# Mutating a minibinder against riboflavin kinase

The target is riboflavin kinase: MSSLPHYAKGEVIKGFGRGSKELGIPTANYPEDVVNNLPENFAKGIYCGFASVDNGAVHKMVISIGWNPTYGNTTKSMETHIMNMNEGDFYGKELKIVILNYIRDEVKFTTIEALIETIHSDIKYADEELNKPEYEKYRSDNFFKA

The starting minibinder is: MREFTAAEARRLFRRVARGYRGRWGGQEYYEFRLETDLSEAELRRLVRALREEAGVNAFIDKEGDVWFLVLEEEELARAAAVVERFLEQ

Here is the predicted structure of the unmutated complex.
């Protein structure tokens, strides 16, 4: 995809669901000013890449790119799940990400169980994909250094 | 277990819960954290009833709070019937 790799950084705003955190799927959300930097033709869907909070350790991540109806349906949204991060509260901290690979299109679910299973499948896919050597240069990218 | 309308369920949960909207891959869902004075034993029975009678994903988090997750209003309505029973005595 010609839009990848895509680099973004910004402060994390208060997101959703402490219950999602207990299910292993907490998300970090970007404010409008960060989301507005996405190319207008950036396809909606699920992607993977790397993330760092406050210039800390670089983690694998999976990210949902979609519409944000709260902002007039003209802007995309960016909701990031950072893998292997035990911190429950990263709000107000700087999140740096690089988006590297497309996983799948948006899908509507009829049960919460199916949604949760699919989120875990997205995480598993991203974890396996990001082990490939072609991505290692992004893990050590100077972007993640102060 | 009495039937709730979606409106009745929303009114109940505005009083006894805090709701959070989640979104992933274009799918929105809702998480509710119950704000009740129930004992730990009562909360465990409530979680079981939510799972078995309402058919919703429900659990107790590491802090001891009860949560349940829903995609649609029918699930919310079923959850309301269960929760009201435990709160109304």
């Amino acid at each position: 995809m010609s839009s990848l790799p895509h680099y973004a950084k910004g402060e994390v705003i208060k997101g959703f669901g402490r219950g999602s955190k207990e299910l292993g799927i907490p998300t970090a959300n970007y404010p409008e000013d960060v989301v507005n930097n996405l190319p207008e033709n950036f396809a909606k869907g699920i992607y993977c890449g790397f993330a760092s909070v406050d210039n800390g350790a670089v983690h694998k991540m999976v990210i949902s790119i979609g519409w944000n109806p709260t902002y007039g349906n003209t802007t995309k949204s960016m909701e990031t799940h950072i893998m292997n991060m035990n911190e429950g509260d990263f709000y107000g901290k700087e999140l740096k990400i690089v988006i590297l690979n497309y996983i799948r299109d948006e899908v509507k679910f009829t049960t919460i169980e199916a949604l949760i299973e699919t989120i875990h499948s997205d995480i598993k896919y991203a974890d396996e994909e990001l082990n490939k050597p072609e991505y290692e240069k992004y893990r050590s990218d100077n972007f993640f250094k102060a | 277990m009495r039937e709730f309308t979606a409106a009745e369920a929303r009114r109940l949960f505005r009083r006894v819960a805090r709701g959070y909207r989640g979104r992933w891959g274009g799918q929105e869902y809702y998480e509710f954290r119950l704000e009740t004075d129930l004992s730990e034993a009562e909360l465990r029975r409530l979680v079981r009833a939510l799972r078995e009678e309402a058919g919703v994903n429900a659990f107790i988090d590491k802090e001891g709070d009860v949560w349940f997750l829903v995609l649609e209003e029918e699930e919310l309505a079923r959850a309301a019937a269960v929760v009201e029973r435990f709160l109304e005595q």

Every structure here is computed, and every effect on binding is judged from those predictions rather than measured.

## Leu71Val + Glu72Leu

The binder's Leu71 rests against target residues Phe109 through Ile112, while its Glu72 only grazes Thr110. Are these mutations likely to reinforce the interaction?

Yes, the prediction improves, and this candidate becomes the running best. Val71 has no lasting contact, but Leu72 takes over the target's Thr110, Thr111 and Ile112, and binder Val70 also reaches Ile112. Leucine probably suits this partly greasy patch better than glutamate, though neither mutation is tested alone.

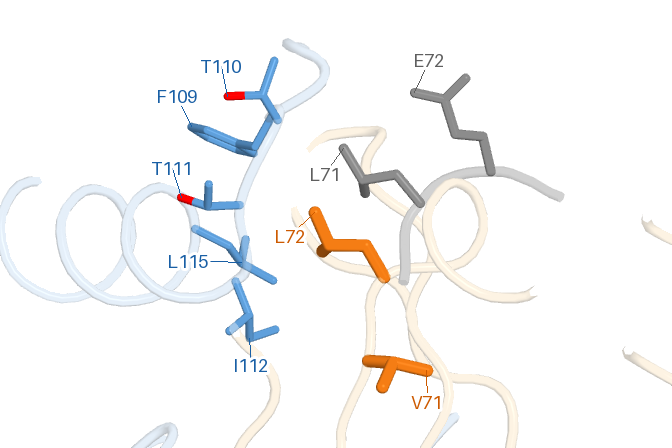
Leu71Val + Glu72Leu by target Phe109 through Ile112, with old side chains gray, new ones orange and target residues blue. Only one of the repeated predictions is pictured each time, with dashes for its possible hydrogen bonds; only those that persist from model to model count as bonds in the text.

## Gly22Ser

Binder Gly22 brushes the target's Phe16 and Gly17. Would a serine here cost the binder grip?

Yes, its predicted grip loosens. Ser22 merely skims target Gly17 and Arg18, and binder Arg23 gains a salt bridge to target Glu106. These contacts don't explain the decline.

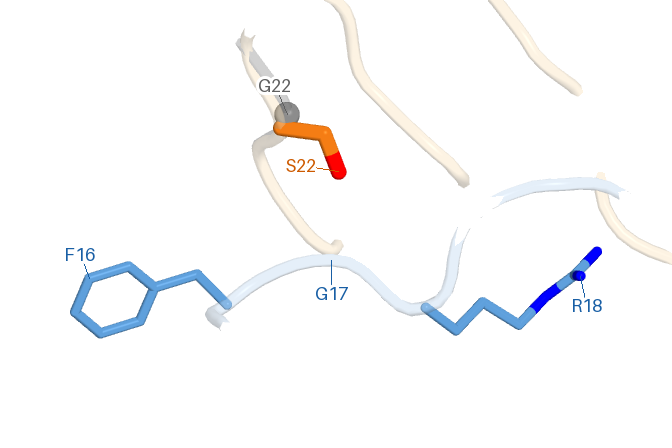
Gly22Ser near target Phe16, Gly17 and Arg18.

## Glu31Ala + Phe68Glu

Binder Glu31 hydrogen-bonds to the backbone of target Ser20, while Phe68 has no regular partner. Does predicted binding go up, down or stay flat?

About flat, so the running best stays. Ala31 gives up the hydrogen bond, and Glu68 forms a salt bridge with target Arg18. The loss and gain may cancel.

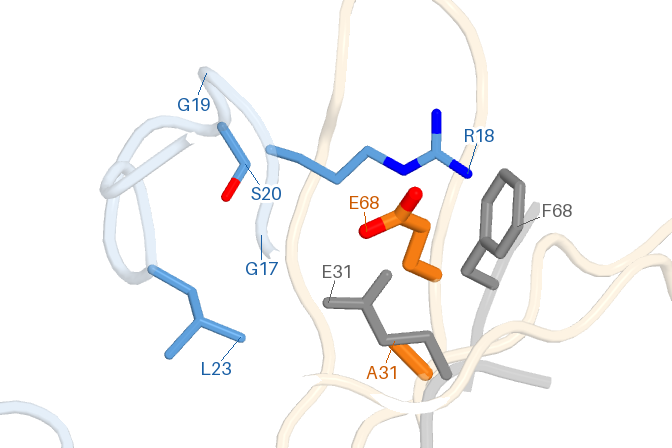
Glu31Ala + Phe68Glu beside target Arg18, Gly19 and Ser20.

## Phe68Tyr + Leu72Arg

Binder Phe68 lacks a consistent contact, and Leu72 covers target Thr110, Thr111 and Ile112. Is this pair likely to strengthen the interaction?

No, predicted binding falls sharply, leaving no reliable docked arrangement. Charged arginine may be a poor neighbour for Ile112, but the tyrosine could contribute too.

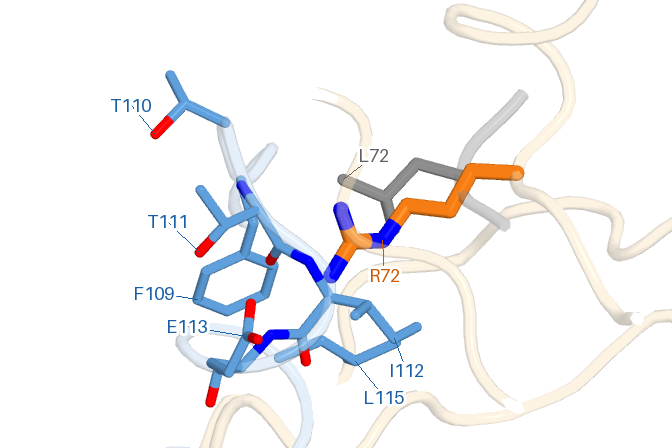
Leu72Arg overlaid near target Thr110, Thr111 and Ile112.

## Gly25Lys + Phe59Lys

Binder Gly25 makes backbone hydrogen bonds with target Ser64 and Val107, and Phe59 lies against target Glu22, Ile112 and Ile116. Would two lysines loosen the binder's hold?

Yes, badly: the prediction no longer places the binder with confidence. Lysine may crowd the loop where glycine fits, or bring unwelcome charge to the isoleucines.

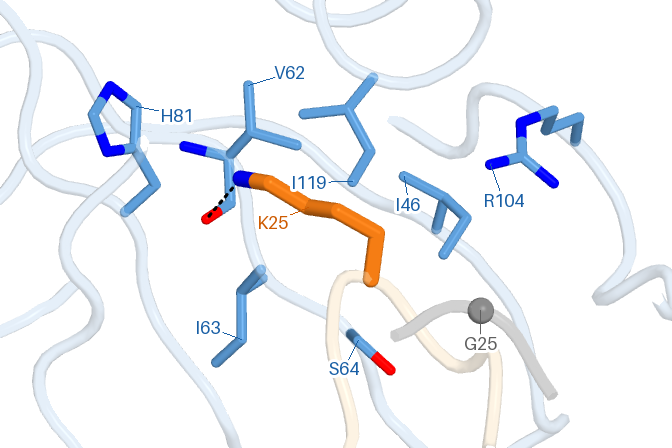
Gly25Lys near target Ile46, Ser64 and Arg104.

## Lys62Phe

Binder Lys62 makes only glancing contact with target Lys21. Up, down or flat for predicted binding with phenylalanine?

Down. Phe62 finds no partner, binder Gln27 and Glu74 both lose target Lys108, and binder Asp61 loses its hydrogen bond to the target's Lys21 backbone. The cost appears indirect, perhaps from a shift in how the binder sits.

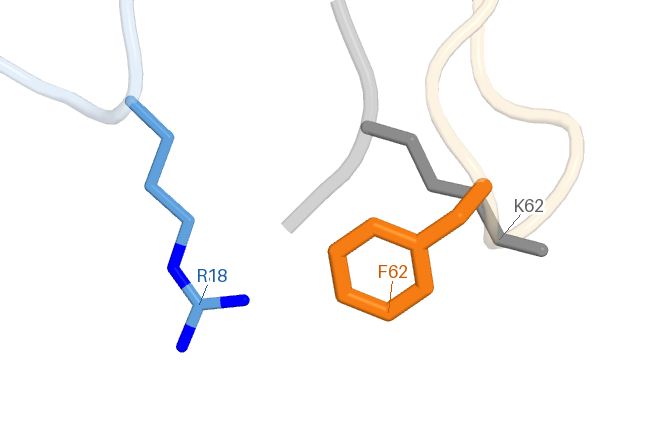
Lys62Phe overlaid with target Arg18.

## Glu28Asp + Tyr29Met

Binder Glu28 just reaches target Lys108, while Tyr29 leans on target Leu23 and Leu115. Is the interaction likely to benefit from these mutations?

No, the prediction is far worse, and the binder's position becomes uncertain. Flexible methionine may be a poor substitute for a broad ring against the leucines, although aspartate's role can't be separated out.

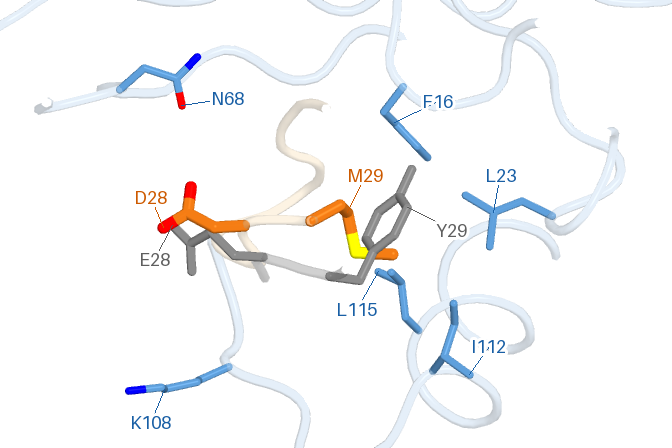
Glu28Asp + Tyr29Met near target Leu23, Lys108 and Leu115.

## Phe59Leu

Binder Phe59 spans the target's Glu22, Ile112 and Ile116. Would leucine weaken its grip?

No, the predicted grip tightens greatly, making this the running best. Leu59 keeps only Ile112, but binder Tyr20, Arg23 and Trp24 gain contacts with target Arg18, Phe16 and His81, respectively. Backbone hydrogen bonds to target Val107 and Lys108 disappear. A smaller side chain that is still hydrophobic plausibly lets the binder settle into a better fit.

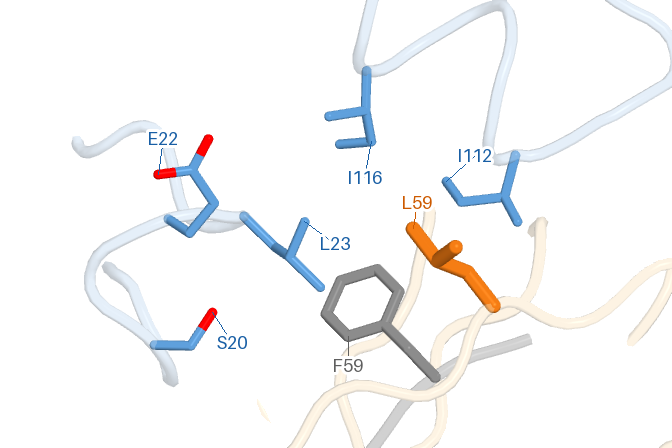
Phe59Leu among target Glu22, Ile112 and Ile116.

## Tyr20Gly

Binder Tyr20 lies across target Arg18 and Gly19. Does glycine send predicted binding up, down or nowhere?

Down. Gly20 keeps neither contact, and binder Glu31 loses a hydrogen bond to the backbone of target Gly24. The ring probably helps hold this target loop, and glycine may also loosen the binder's strand.

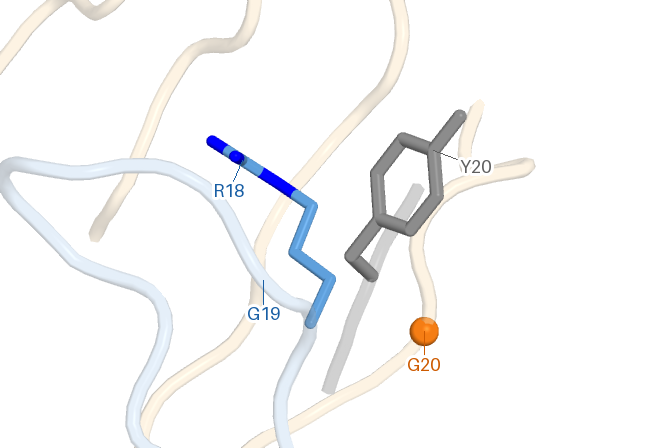
Tyr20Gly beside target Arg18 and Gly19.

## Gln27Asp

Binder Gln27 nestles against target Lys108, Phe109 and Leu115, hydrogen-bonding to the Phe109 backbone. Is aspartate likely to reinforce the interaction?

No, it undermines predicted binding severely, and no dependable complex emerges. Aspartate is shorter and charged, and normally cannot donate a hydrogen bond, so it probably fails to reproduce glutamine's fit.

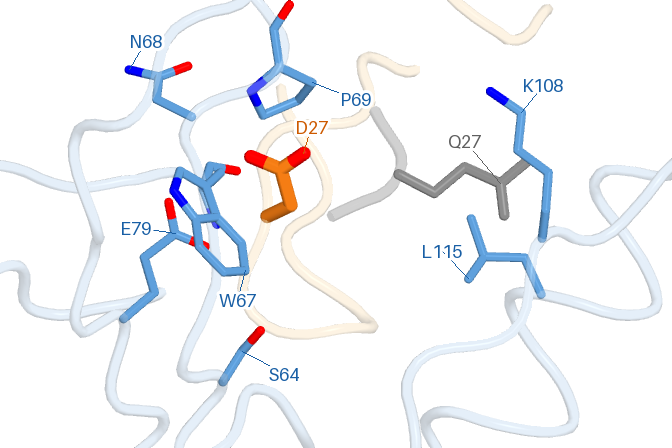
Gln27Asp overlaid near target Ser64, Lys108 and Leu115.

## Arg21Glu

Binder Arg21 rests on target Phe16. Would reversing its charge cost grip?

Yes, the modelled hold weakens. Glu21 hardly reaches Phe16, and the return of backbone bonds to target Val107 and Lys108 doesn't compensate. A long, positive side chain likely suits the aromatic ring better.

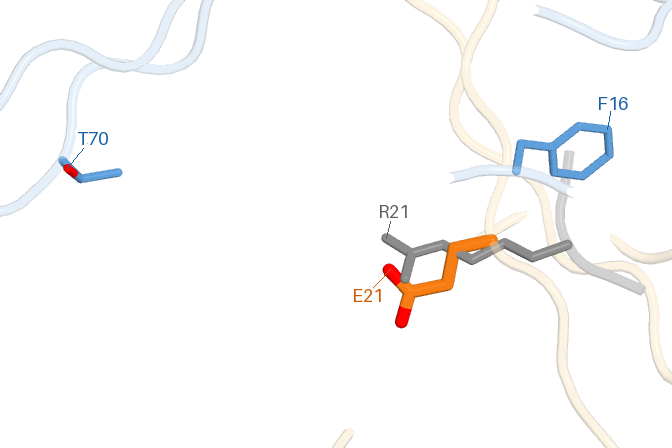
Arg21Glu near target Phe16 and Thr70.

## Asn57Leu + Phe68Asn

Binder Asn57 touches target Thr111, and Phe68 now sits against target Gly19 and Ser20. Is predicted binding up, down or flat after these swaps?

Down. Leu57 only skims the target's Thr111 and Ile112, Asn68 keeps just Gly19, and binder Arg21 and Arg23 both leave target Phe16. Thinner packing may be responsible, but it can't be pinned on either mutation.

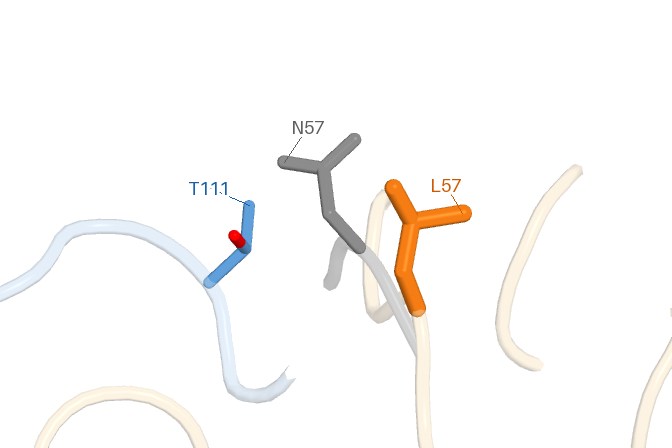
Asn57Leu beside target Thr111.

## Glu75Pro

Binder Glu75, in a helix, lightly brushes target Thr110. Is proline likely to improve the interaction?

No, predicted binding drops steeply. Pro75 makes no lasting contact, binder Arg21 and Arg23 lose target Phe16, and Arg23 trades its salt bridge with target Glu79 for one with Glu106. Proline may distort the helix and shift distant contacts.

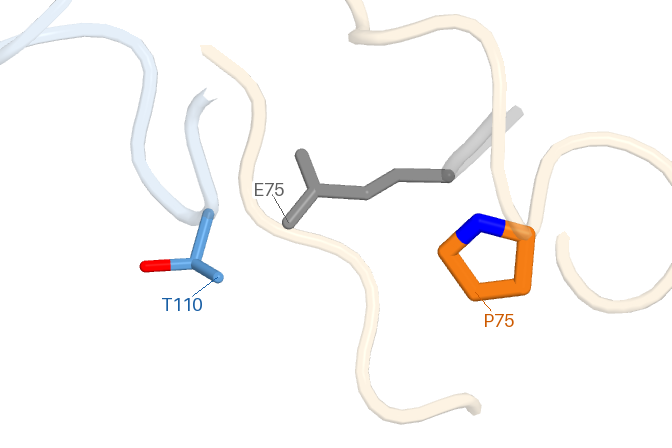
Glu75Pro near target Thr110.

## Arg23Glu + Glu75Asp

Binder Arg23 touches target Phe16 and Pro69 and forms a salt bridge with Glu79, while binder Glu75 grazes target Thr110. Would this variant lose grip?

Yes, its expected grip slackens. Glu23 loses those contacts and sits near the like-charged target Glu106, while Asp75 has no steady partner. Charge repulsion is a plausible cause, though the mutations come together.

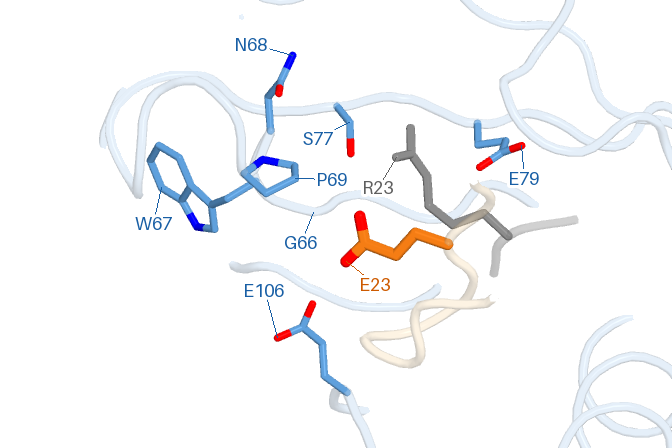
Arg23Glu near target Pro69, Glu79 and Glu106.

## Asn57Ser + Asp61His

Binder Asn57 contacts target Thr111, and Asp61 contacts target Leu23. Up, down or flat for the predicted interaction?

Up, and both mutations join the running best. Ser57 retains Thr111, while His61 lies against both Glu22 and Leu23 of the target. Replacing an acid with a ring may suit that acidic and greasy pair, although binder Glu63 now approaches Glu22 and the serine may share the credit.

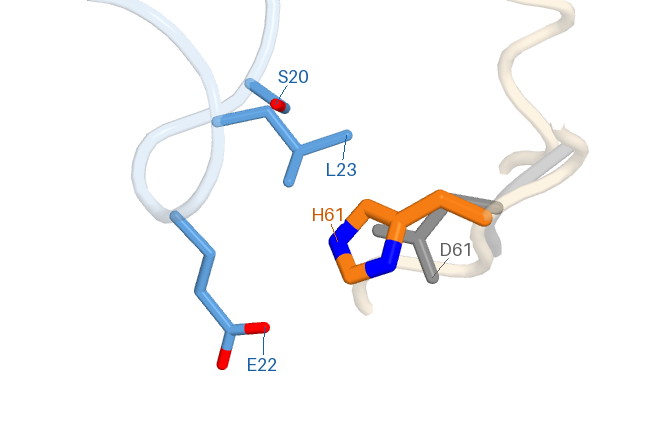
Asp61His beside target Ser20, Glu22 and Leu23.

## Arg23Asn + Gly25Lys

Binder Arg23 touches target Phe16, hydrogen-bonds to the Trp67 backbone and pairs with Glu79. Binder Gly25 bonds through its backbone to target Ser64. Are these mutations likely to reinforce binding?

No, the prediction deteriorates drastically, with no trustworthy placement. Asparagine cannot make the salt bridge, and lysine may again crowd the loop. Either could be enough.

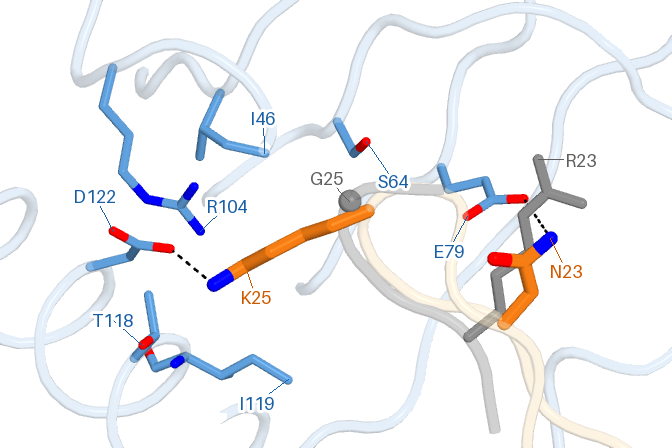
Arg23Asn + Gly25Lys near target Ser64, Glu79 and Arg104.

## Arg23His + Leu72Ser

Binder Arg23 engages target Phe16, Trp67 and Glu79, while Leu72 covers target Thr111 and Ile112. Would this pair loosen the grip?

Yes, the predicted loss is large, and the docking is uncertain. Histidine lacks arginine's reach and dependable charge, and serine offers little hydrophobic surface, so two anchors may be weakened at once.

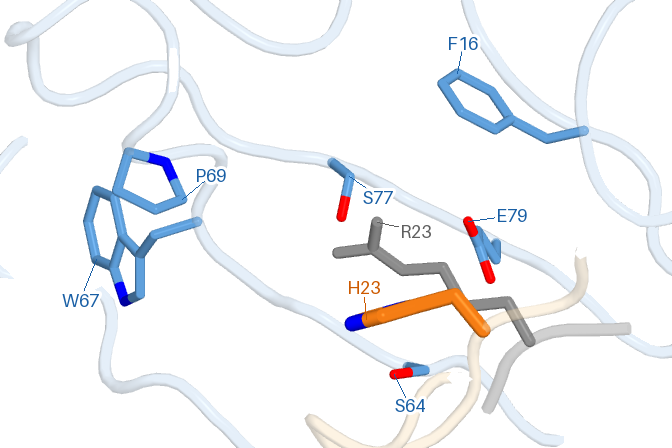
Arg23His near target Phe16, Trp67 and Glu79.

## Trp24Tyr + Glu63Leu

Binder Trp24 fills a pocket of target Thr27, Ile46, Val62, Ile63, Ser64, His81 and Ile119, hydrogen-bonding to Asp122. Binder Glu63 touches target Ser20 and Lys21 and bonds to the backbone of Lys21 and Glu22. Does predicted binding rise, fall or hold?

It falls a long way. Tyr24 keeps only Ile46, Ile119 and the Asp122 bond, while Leu63 loses touch with the target. An underfilled pocket and missing hydrogen bonds could both contribute.

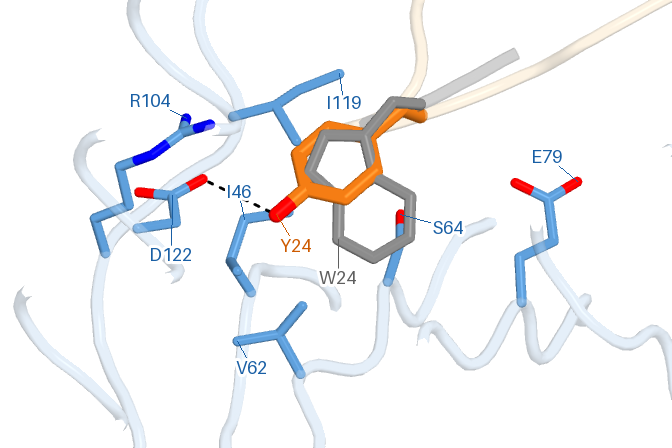
Trp24Tyr among target Ile46, Val62, Ile119 and Asp122.

## What this target wants from a binder

The best design carries Asn57Ser + Phe59Leu + Asp61His + Leu71Val + Glu72Leu. Its modelled interface is confident, and it is predicted to bind far better than the start.

Its sequence is: MREFTAAEARRLFRRVARGYRGRWGGQEYYEFRLETDLSEAELRRLVRALREEAGVSALIHKEGDVWFLVVLEEELARAAAVVERFLEQ

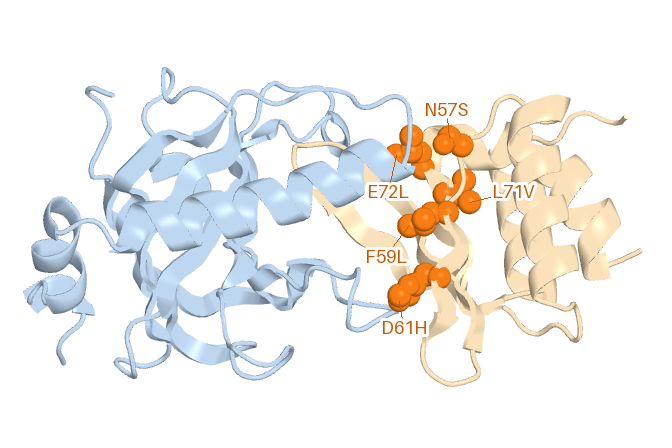
The final complex, with the target pale blue, the binder pale orange and side chains that differ from the start as orange spheres.

The predictions favor a large aromatic at binder position 24, where tryptophan fills the pocket and bonds to target Asp122, followed by a compact Gly25. They favor long, positive side chains at 21 and 23 against target Phe16, with Arg23 also reaching Glu79, and a neutral Gln27 bonding to the target's Phe109 backbone.

Around target Ile112, they favor hydrophobic packing from binder Tyr29, Leu59, Val70 and Leu72, with leucine clearly ahead of phenylalanine at 59. Along the target loop from Arg18 to Leu23, they favor rings at binder positions 20 and 61, with Glu63 bonding to the backbone.

Avoid acids at binder positions 21, 23 and 27, bulk at 25, charged or small polar residues against target Ile112, and proline at 75. Even lightly engaged Gly22 and Lys62 are best kept. The evidence is firmest at positions 20, 21, 22, 27, 59, 62 and 75, where mutations are tested alone; the other preferences are inferred from pairs or from contacts.